# Side-chain replacements in a minibinder against MoeA

The target is the molybdopterin biosynthesis protein MoeA from Bacillaceae.

Target sequence: MAIRKGEAHVAGIHLLDPETREYNVTYVRKFLAGQDAVLYPFLKRTQGWMLPKGNPLGIESVGGIAEKGADYANRQKGAGTRILFDLLLKEAGLSADDVNGYDREMFSHLSVAAEVKGNDNAAGLGIFPAARAMGLDFIPVADENYDLLMTKAFFESEKGNWLRSVIQSEAFKAEVAKIGGYAVVENPEPIFF

Starting binder: MKKFNFIIFKDKETGEIYIIDKGDDDYSEEDPEMAALVKVMDGDPKVKVLNNPTLEELKELFK

Computed backbone of the complex, before any changes:
């Protein structure tokens, strides 16, 4: 048994470029130029502060993380959430040295939420479903573009058309709405490279 | 039990196989947006879909 070469391969992508504050496009242009790539707008996903219930430290910003001496639960290097956090630090004129716990890494949104659950002095950055799962407070910070990367051949194929119809269906929108912190992109405008 | 971190689906009529890779920065086995997508796909009788399949589930799919 083998997966036949040349059959469709779709990839979720949500890579933040900290220089442009754009998601995905600059990476696709740089690494996939000339490969007939298509970037299809899929979802917007909110990232926000995950805080102990009641927000006992009164955190509202990255400045608050530093000023209040919060025990920050960080993500691994290379994670989009880590890149977003570092961008927020830079924009606030702060550095890693201003953040207690900066070098302590978690490898999932849920593990960050679990760390915050266990410590009233903690804070993290993550997604709403993880905060909800742990009964945390959630303060929105930024929306993340979560796109699907595919070939032009797949995009134009019958199965590509079917996949896009599933994503735009009322059934999928209803399921996404139940999650919280996600929204299906309305009137998606694919980008061809 | 070892699971692969992707969605795989098969067109039952043609036998064609398609893969959707998930985002690379999470080690979580549960991606609620992708679970929602799989749930809706699974409603189509012309498609067999697996979310984070085991090796045994892959072998069964390729029969």
């Amino acid at each position: 048994m083998a997966i036949r070469k040349g059959e469709a391969h779709v990839a979720g992508i949500h890579l933040l470029d900290p220089e442009t504050r754009e998601y995905n496009v600059t990476y696709v242009r740089k690494f996939l130029a000339g490969q007939d790539a298509v970037l299809y707008p899929f979802l917007k996903r909110t990232q926000g502060w995950m805080l102990p219930k009641g927000n006992p430290l009164g955190i509202e910003s990255v400045g608050g993380i530093a000023e209040k001496g919060a025990d920050y639960a960080n993500r691994q290097k290379g994670a989009g959430t880590r890149i977003l956090f570092d961008l927020l630090l830079k924009e606030a004129g702060l550095s890693a040295d201003d953040v207690n716990g900066y070098d302590r890494e978690m490898f999932s949104h849920l593990s960050v939420a679990a760390e915050v659950k266990g410590n009233d002095n903690a804070a993290g950055l993550g997604i709403f479903p993880a905060a909800r799962a742990m009964g945390l407070d959630f303060i929105p910070v930024a929306d993340e573009n979560y796109d699907l990367l595919m070939t032009k051949a797949f995009f134009e194929s019958e199965k590509g058309n079917w996949l896009r119809s599933v994503i735009q269906s009322e059934a999928f929108k209803a399921e996404v709405a139940k999650i919280g912190g996600y929204a299906v992109v309305e009137n998606p405008e694919p980008i061809f490279f | 039990m070892k699971k692969f971190n992707f969605i795989i689906f098969k067109d039952k009529e043609t036998g064609e196989i398609y893969i959707i890779d998930k985002g690379d920065d999470d080690y979580s086995e549960e991606d609620p947006e992708m679970a929602a997508l799989v749930k809706v796909m699974d409603g189509d009788p012309k498609v067999k879909v697996l979310n984070n399949p085991t090796l045994e589930e892959l072998k069964e799919l390729f029969k």

Every structure and outcome here is a computed prediction, untested by experiment.

## 1. Ile20Tyr and Asp21Leu

In the binder's second strand, Ile20 packs against target Val10 and Leu163, while Asp21 makes backbone hydrogen bonds to target Val10 and Gly12. Applied to the starting design, our incumbent, these replacements are predicted to strongly disfavor binding. No reliable pose emerges. Tyrosine may fit poorly in an aliphatic site, though either replacement could be responsible.

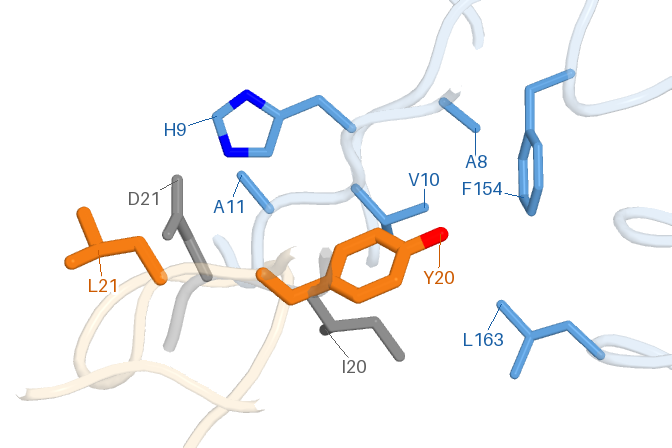
Ile20Tyr and Asp21Leu overlaid on the incumbent's pose near target Val10, Ala11 and Leu163, with old side chains gray, new ones orange and target residues blue. The close-ups each come from a single predicted structure, whose polar contacts are dashed; the text counts only contacts that most of the models share.

## 2. Glu33Asp and Lys39Glu

In the binder's first helix, Glu33 hydrogen-bonds to target Tyr146 and Tyr182, and Lys39 forms a salt bridge with target Glu175. For predicted binding, the pair is highly detrimental. The complex cannot be modelled confidently. The shorter aspartate may fall short of the tyrosines, and Glu39 would face a like charge.

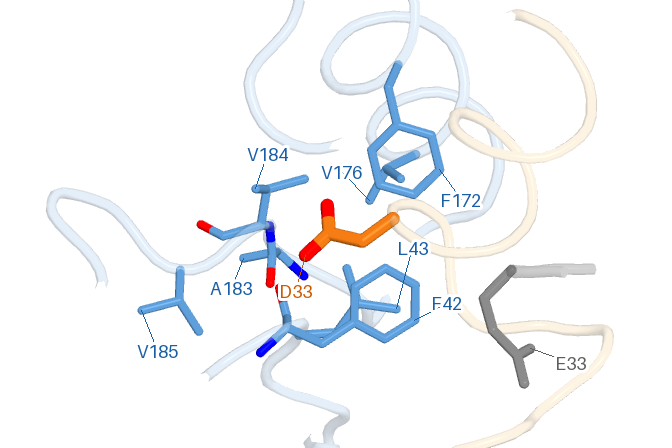
Glu33Asp overlaid near target Phe42, Leu43 and Phe172.

## 3. Ile19Leu and Lys59Glu

Binder Ile19 pairs its backbone with target Val10, and Lys59, in the second helix, rests against target Met1. Computed verdict on these replacements: neutral, so the incumbent stays. Leu19 keeps the pairing and adds contacts with target Ala8 and His9, while Glu59 leaves the interface and binder Ile20 loses target Leu163. Backbone pairing apparently tolerates this similar side chain.

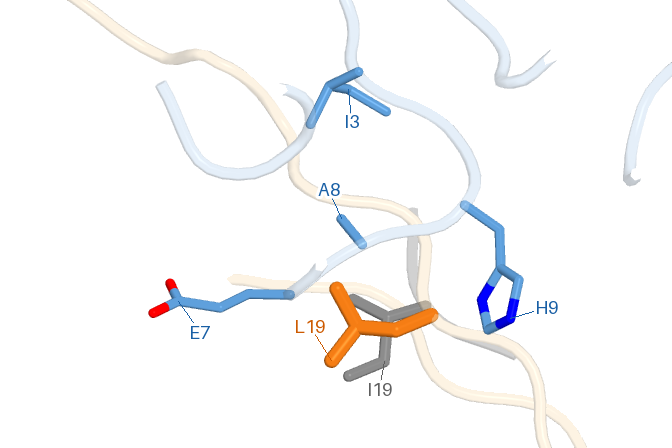
Ile19Leu beside target Ala8 and His9.

## 4. Tyr18Asp and Leu37Trp

Binder Tyr18 lies against target Phe154 and Lys159, and Leu37, in the first helix, against target Leu163 and Phe172. With both replaced, the binder is predicted to grip far worse. Its placement becomes uncertain. Aspartate gives up aromatic packing, and tryptophan may crowd a site that accommodates leucine.

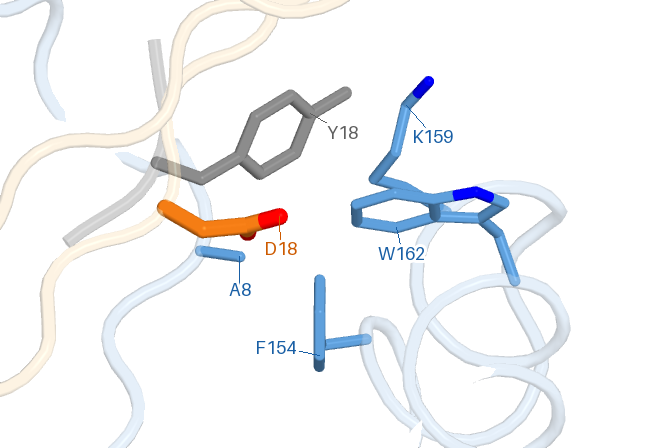
Tyr18Asp overlaid near target Phe154, Lys159 and Trp162.

## 5. Ile17Arg and Met41Gln

Binder Ile17, in the second strand, grazes target Glu7, while Met41 packs against target Trp162. The variant is expected to bind much less avidly than the incumbent. It has no dependable pose. Polar glutamine may cover the tryptophan less well than methionine, although arginine could also unsettle the strand.

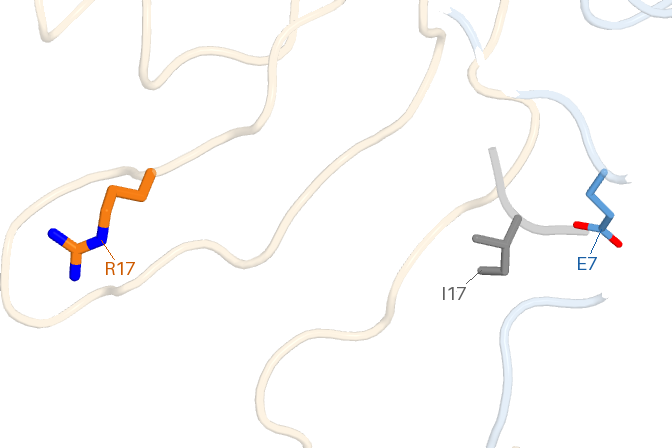
Ile17Arg overlaid near target Glu7.

## 6. Met34Val and Leu37Gly

Binder Met34 touches target Tyr146, a helical turn from Leu37 and its hydrophobic site. Together, the replacements strongly disfavor modelled binding. No convincing complex forms. Both remove nonpolar surface, and both valine and glycine favor helices less than the originals, so packing and fold may each suffer.

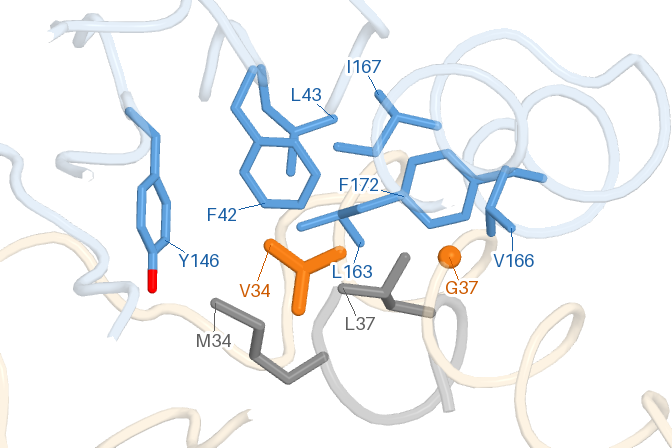
Met34Val and Leu37Gly overlaid near target Tyr146, Leu163 and Phe172.

## 7. Glu16Asn and Lys39Glu

Binder Glu16, in the second strand, only brushes target Arg4, whereas Lys39 pairs with target Glu175. The predicted effect is severely detrimental. The pose is unresolved. Lys39Glu has now accompanied two large losses, which suggests the charge reversal matters, although it has not been tested alone.

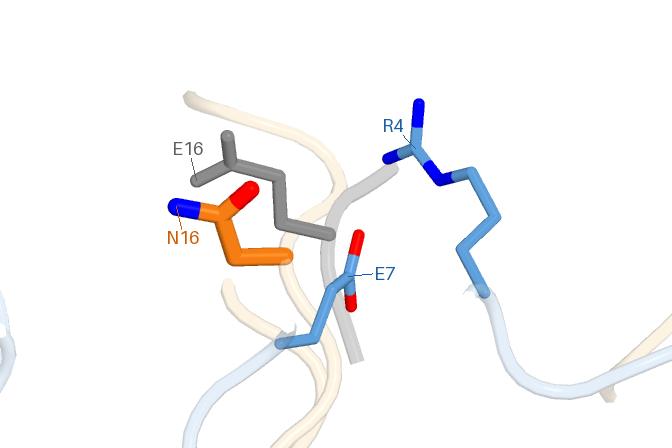
Glu16Asn overlaid near target Arg4 and Glu7.

## 8. Ile19Pro and Leu37Ile

Binder Ile19 bonds through its backbone to target Val10, and Leu37 contacts target Leu163 and Phe172. Computed verdict: a large loss. The binder finds no trustworthy position. Proline lacks an amide hydrogen and distorts strands, while isoleucine's earlier branch may not fit where leucine does.

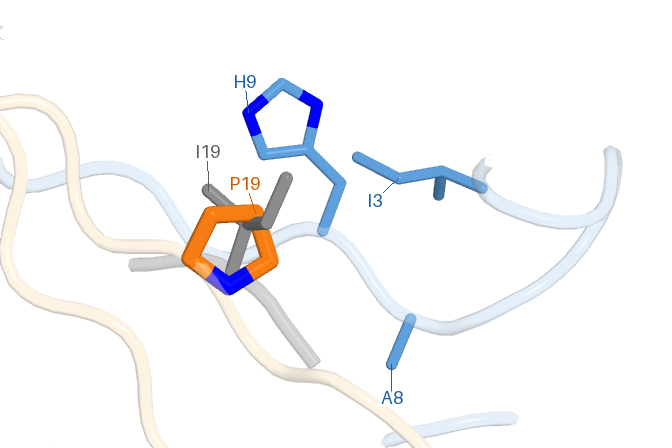
Ile19Pro overlaid near target Ala8 and His9.

## 9. Leu37Trp and Met41Gln

Binder Leu37 and Met41 share a helix face, covering target Leu163, Phe172 and Trp162. With these replacements combined, the predicted grip is far worse. The docking is again unreliable. Larger, smaller and differently branched residues at position 37 have all accompanied losses, suggesting a shape-sensitive site, though a second replacement was always present.

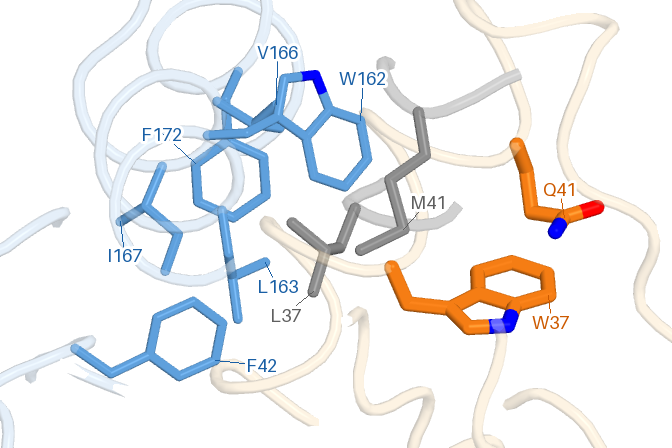
Leu37Trp and Met41Gln overlaid near target Trp162, Leu163 and Phe172.

## 10. Ile19Phe and Ile20Lys

Binder Ile19 supplies strand pairing, and Ile20 packs on target Val10 and Leu163. This variant is predicted to bind much less avidly. No pose is well supported. Lysine would bring charge into a hydrophobic site, consistent with position 20 preferring an aliphatic residue, but phenylalanine's bulk may contribute.

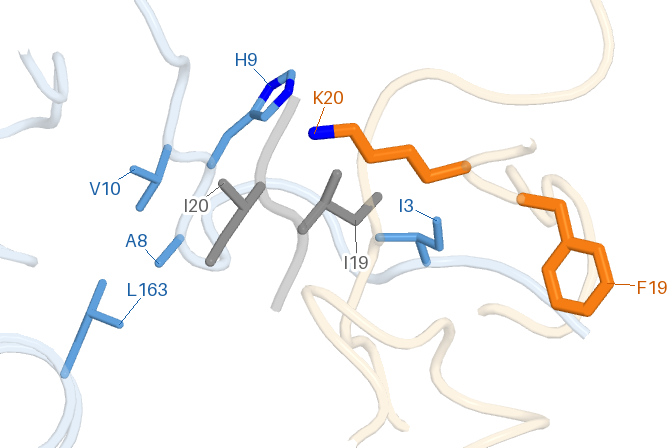
Ile19Phe and Ile20Lys overlaid near target His9, Val10 and Leu163.

## 11. Glu16Phe and Ala36Val

Binder Glu16 has only a glancing contact with target Arg4, while helical Ala36 sits against target Phe172 and Glu175. Applied to the incumbent, the pair strongly disfavors predicted binding.

Phe16 now touches target Gly6 through Ala8 and Lys159, and Val36 also reaches target Val176 and Ile179. However, binder Phe9 and Asp11 stop packing on target Lys159, and Phe9 also leaves target Trp162. The added bulk may shift the binder, so new contacts need not mean a better fit.

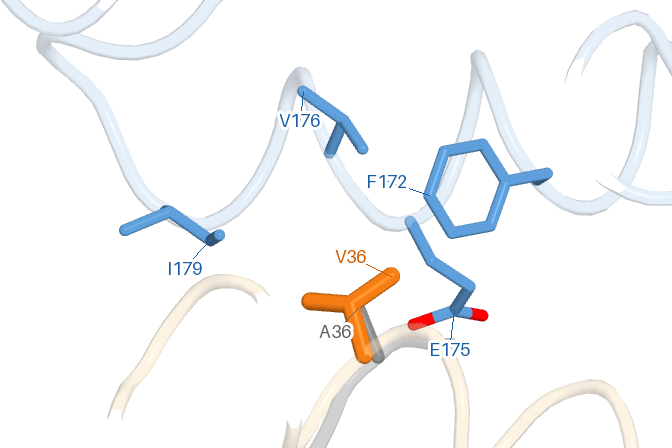
Ala36Val beside target Phe172, Glu175, Val176 and Ile179.

## 12. Asp11Ala and Met41Ser

Binder Asp11, in the first strand, forms a salt bridge with target Lys159, and Met41 covers target Trp162. For modelled binding, these replacements are very detrimental. No credible arrangement is found. Alanine cannot form the salt bridge, and serine, like glutamine, is probably a poor substitute for nonpolar methionine.

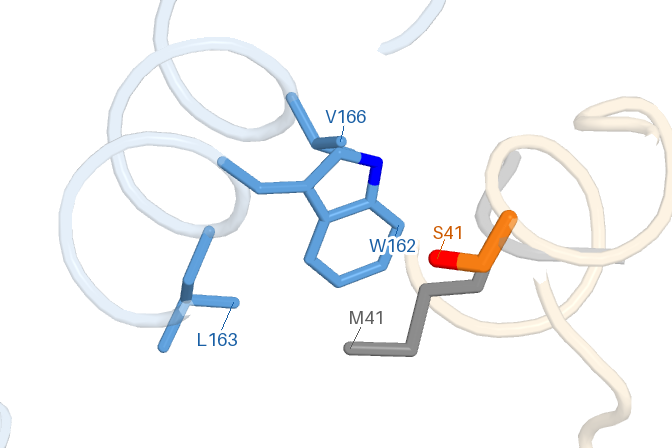
Met41Ser near target Trp162, Leu163 and Val166.

## 13. Tyr27Phe and Glu29Phe

Both positions lie in the binder loop before the first helix, and neither touches the target consistently. Computed verdict: a gain, and this variant becomes the incumbent.

Phe27 packs against target Phe107 and bonds to its backbone, while Phe29 makes no stable contact. Binder Asp26 trades its salt bridge with target Arg75 for a hydrogen bond to the backbone of target His109, and binder Pro32 gains target Tyr182. The loop seems to settle more closely against the target, though either replacement could drive this.

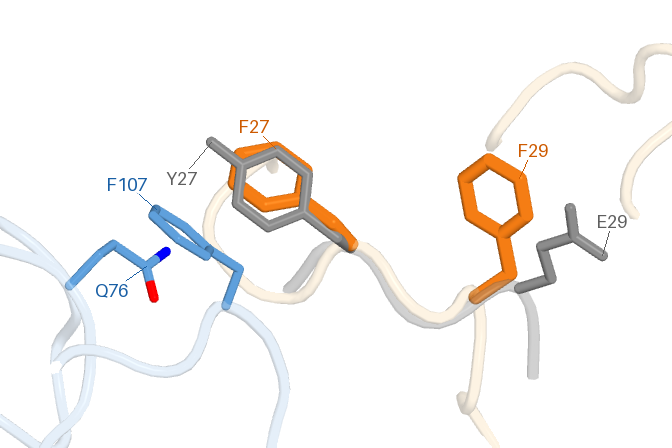
Tyr27Phe and Glu29Phe with target Gln76 and Phe107.

## 14. Gly23Met and Val40Ser

Binder Gly23, in a loop, skims target Gly12, while helical Val40 nestles among target Val166, Ala171 and Phe172. With these replacements, the modelled grip is far worse than the new incumbent's. The binding mode is uncertain. Serine would put a hydroxyl in a nonpolar patch, and the loop may need glycine's flexibility.

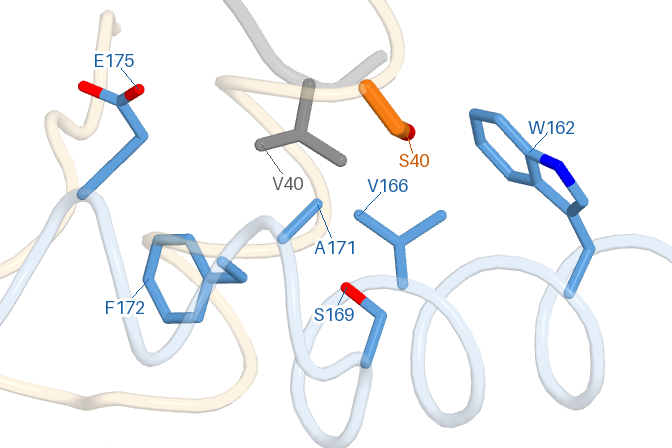
Val40Ser overlaid near target Val166, Ala171 and Phe172.

## 15. Asp26Tyr and Glu33Leu

Binder Asp26 contacts target Ser108 and hydrogen-bonds to the backbone of target His109, while Glu33 bonds to target Tyr146 and Tyr182. The variant is expected to bind far less avidly than the incumbent.

Tyr26 makes only faint contact. Leu33 still packs on target Leu43 and both tyrosines but cannot hydrogen-bond to them, and binder Leu37 loses target Leu163. Together with Glu33Asp, this suggests position 33 needs both reach and polarity, although losing Asp26 may matter too.

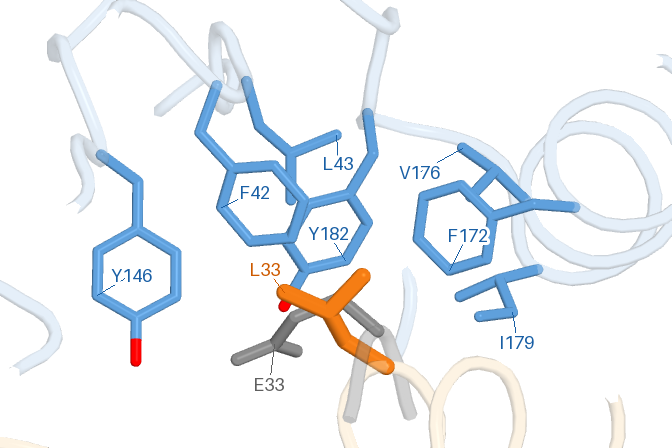
Glu33Leu among target Leu43, Tyr146 and Tyr182.

## 16. Leu58Ile and Phe62Glu

Both residues belong to the binder's second helix, and neither has lasting target contact in the incumbent. These replacements are predicted to favor binding, and the variant becomes the incumbent, retaining Phe27 and Phe29. Neither new side chain engages the target, though binder Ile19 gains packing on target Ala8 and backbone bonding with target His9. Any effect seems indirect, and the contacts do not reveal its cause.

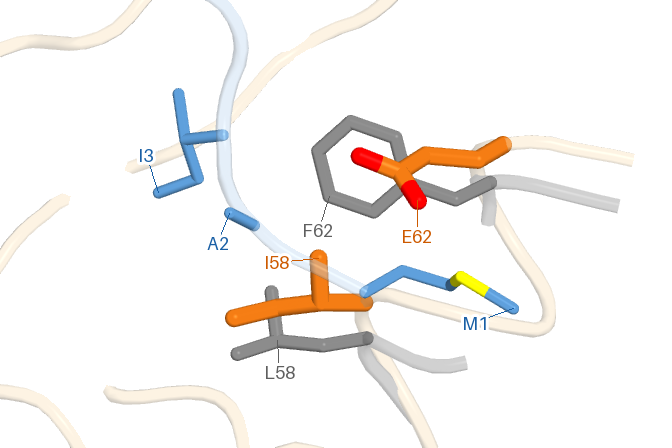
Leu58Ile and Phe62Glu with target Met1, Ala2 and Ile3.

## 17. Ile19Val and Glu30Asp

Binder Ile19 now touches target Ala8 and pairs with target His9 and Val10, while loop residue Glu30 grazes target Leu110. For predicted binding, the pair is neutral, and the incumbent stands. Val19 preserves those contacts, and Asp30 remains peripheral. As with leucine, a modest aliphatic side chain appears sufficient at position 19.

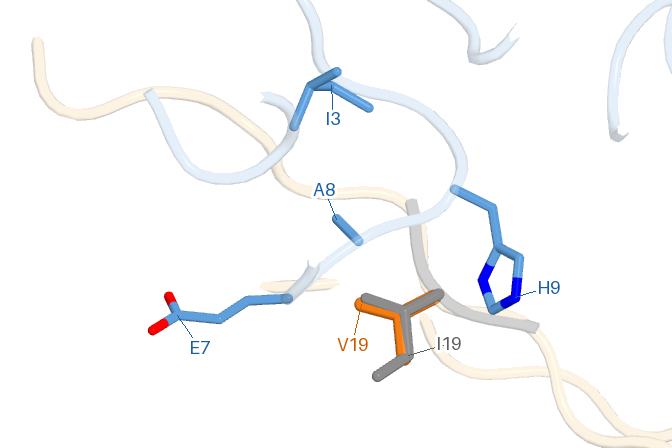
Ile19Val beside target Ala8 and His9.

## What the target wants from a binder

The best design is variant 16, which carries Tyr27Phe, Glu29Phe, Leu58Ile and Phe62Glu. It is predicted to bind better than the starting design, with a confidently modelled interface.

Final binder: MKKFNFIIFKDKETGEIYIIDKGDDDFSFEDPEMAALVKVMDGDPKVKVLNNPTLEEIKELEK

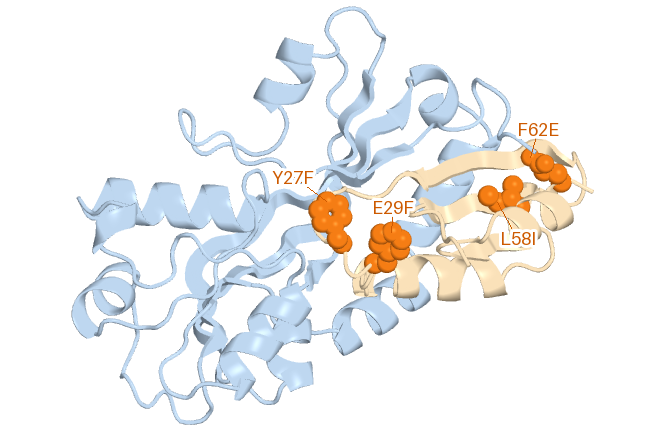
The final complex, with the target pale blue, the binder pale orange and side chains that differ from the start as orange spheres.

Because replacements came in pairs, preferences at single positions are inferences. The predictions favor a binder strand whose positions 19 and 21 pair with the backbone of target His9, Val10 and Gly12, with isoleucine, leucine or valine at 19. They also favor a closely fitted nonpolar surface: binder Tyr18 on target Phe154, Ile20 and Leu37 around target Leu163, small Ala36 and Val40 against target Phe172, and Met41 on target Trp162.

Among polar contacts, they favor keeping binder Glu33 at target Tyr146 and Tyr182, Asp11 at target Lys159, and Lys39 at target Glu175. The best loop places binder Asp26 at target His109 and Phe27 on target Phe107.

The predictions argue against proline in the pairing strand, extra bulk or polarity in the hydrophobic sites, and a negative charge facing target Glu175. Both predicted gains come from changing residues that had no steady target contact while keeping the central ones in place.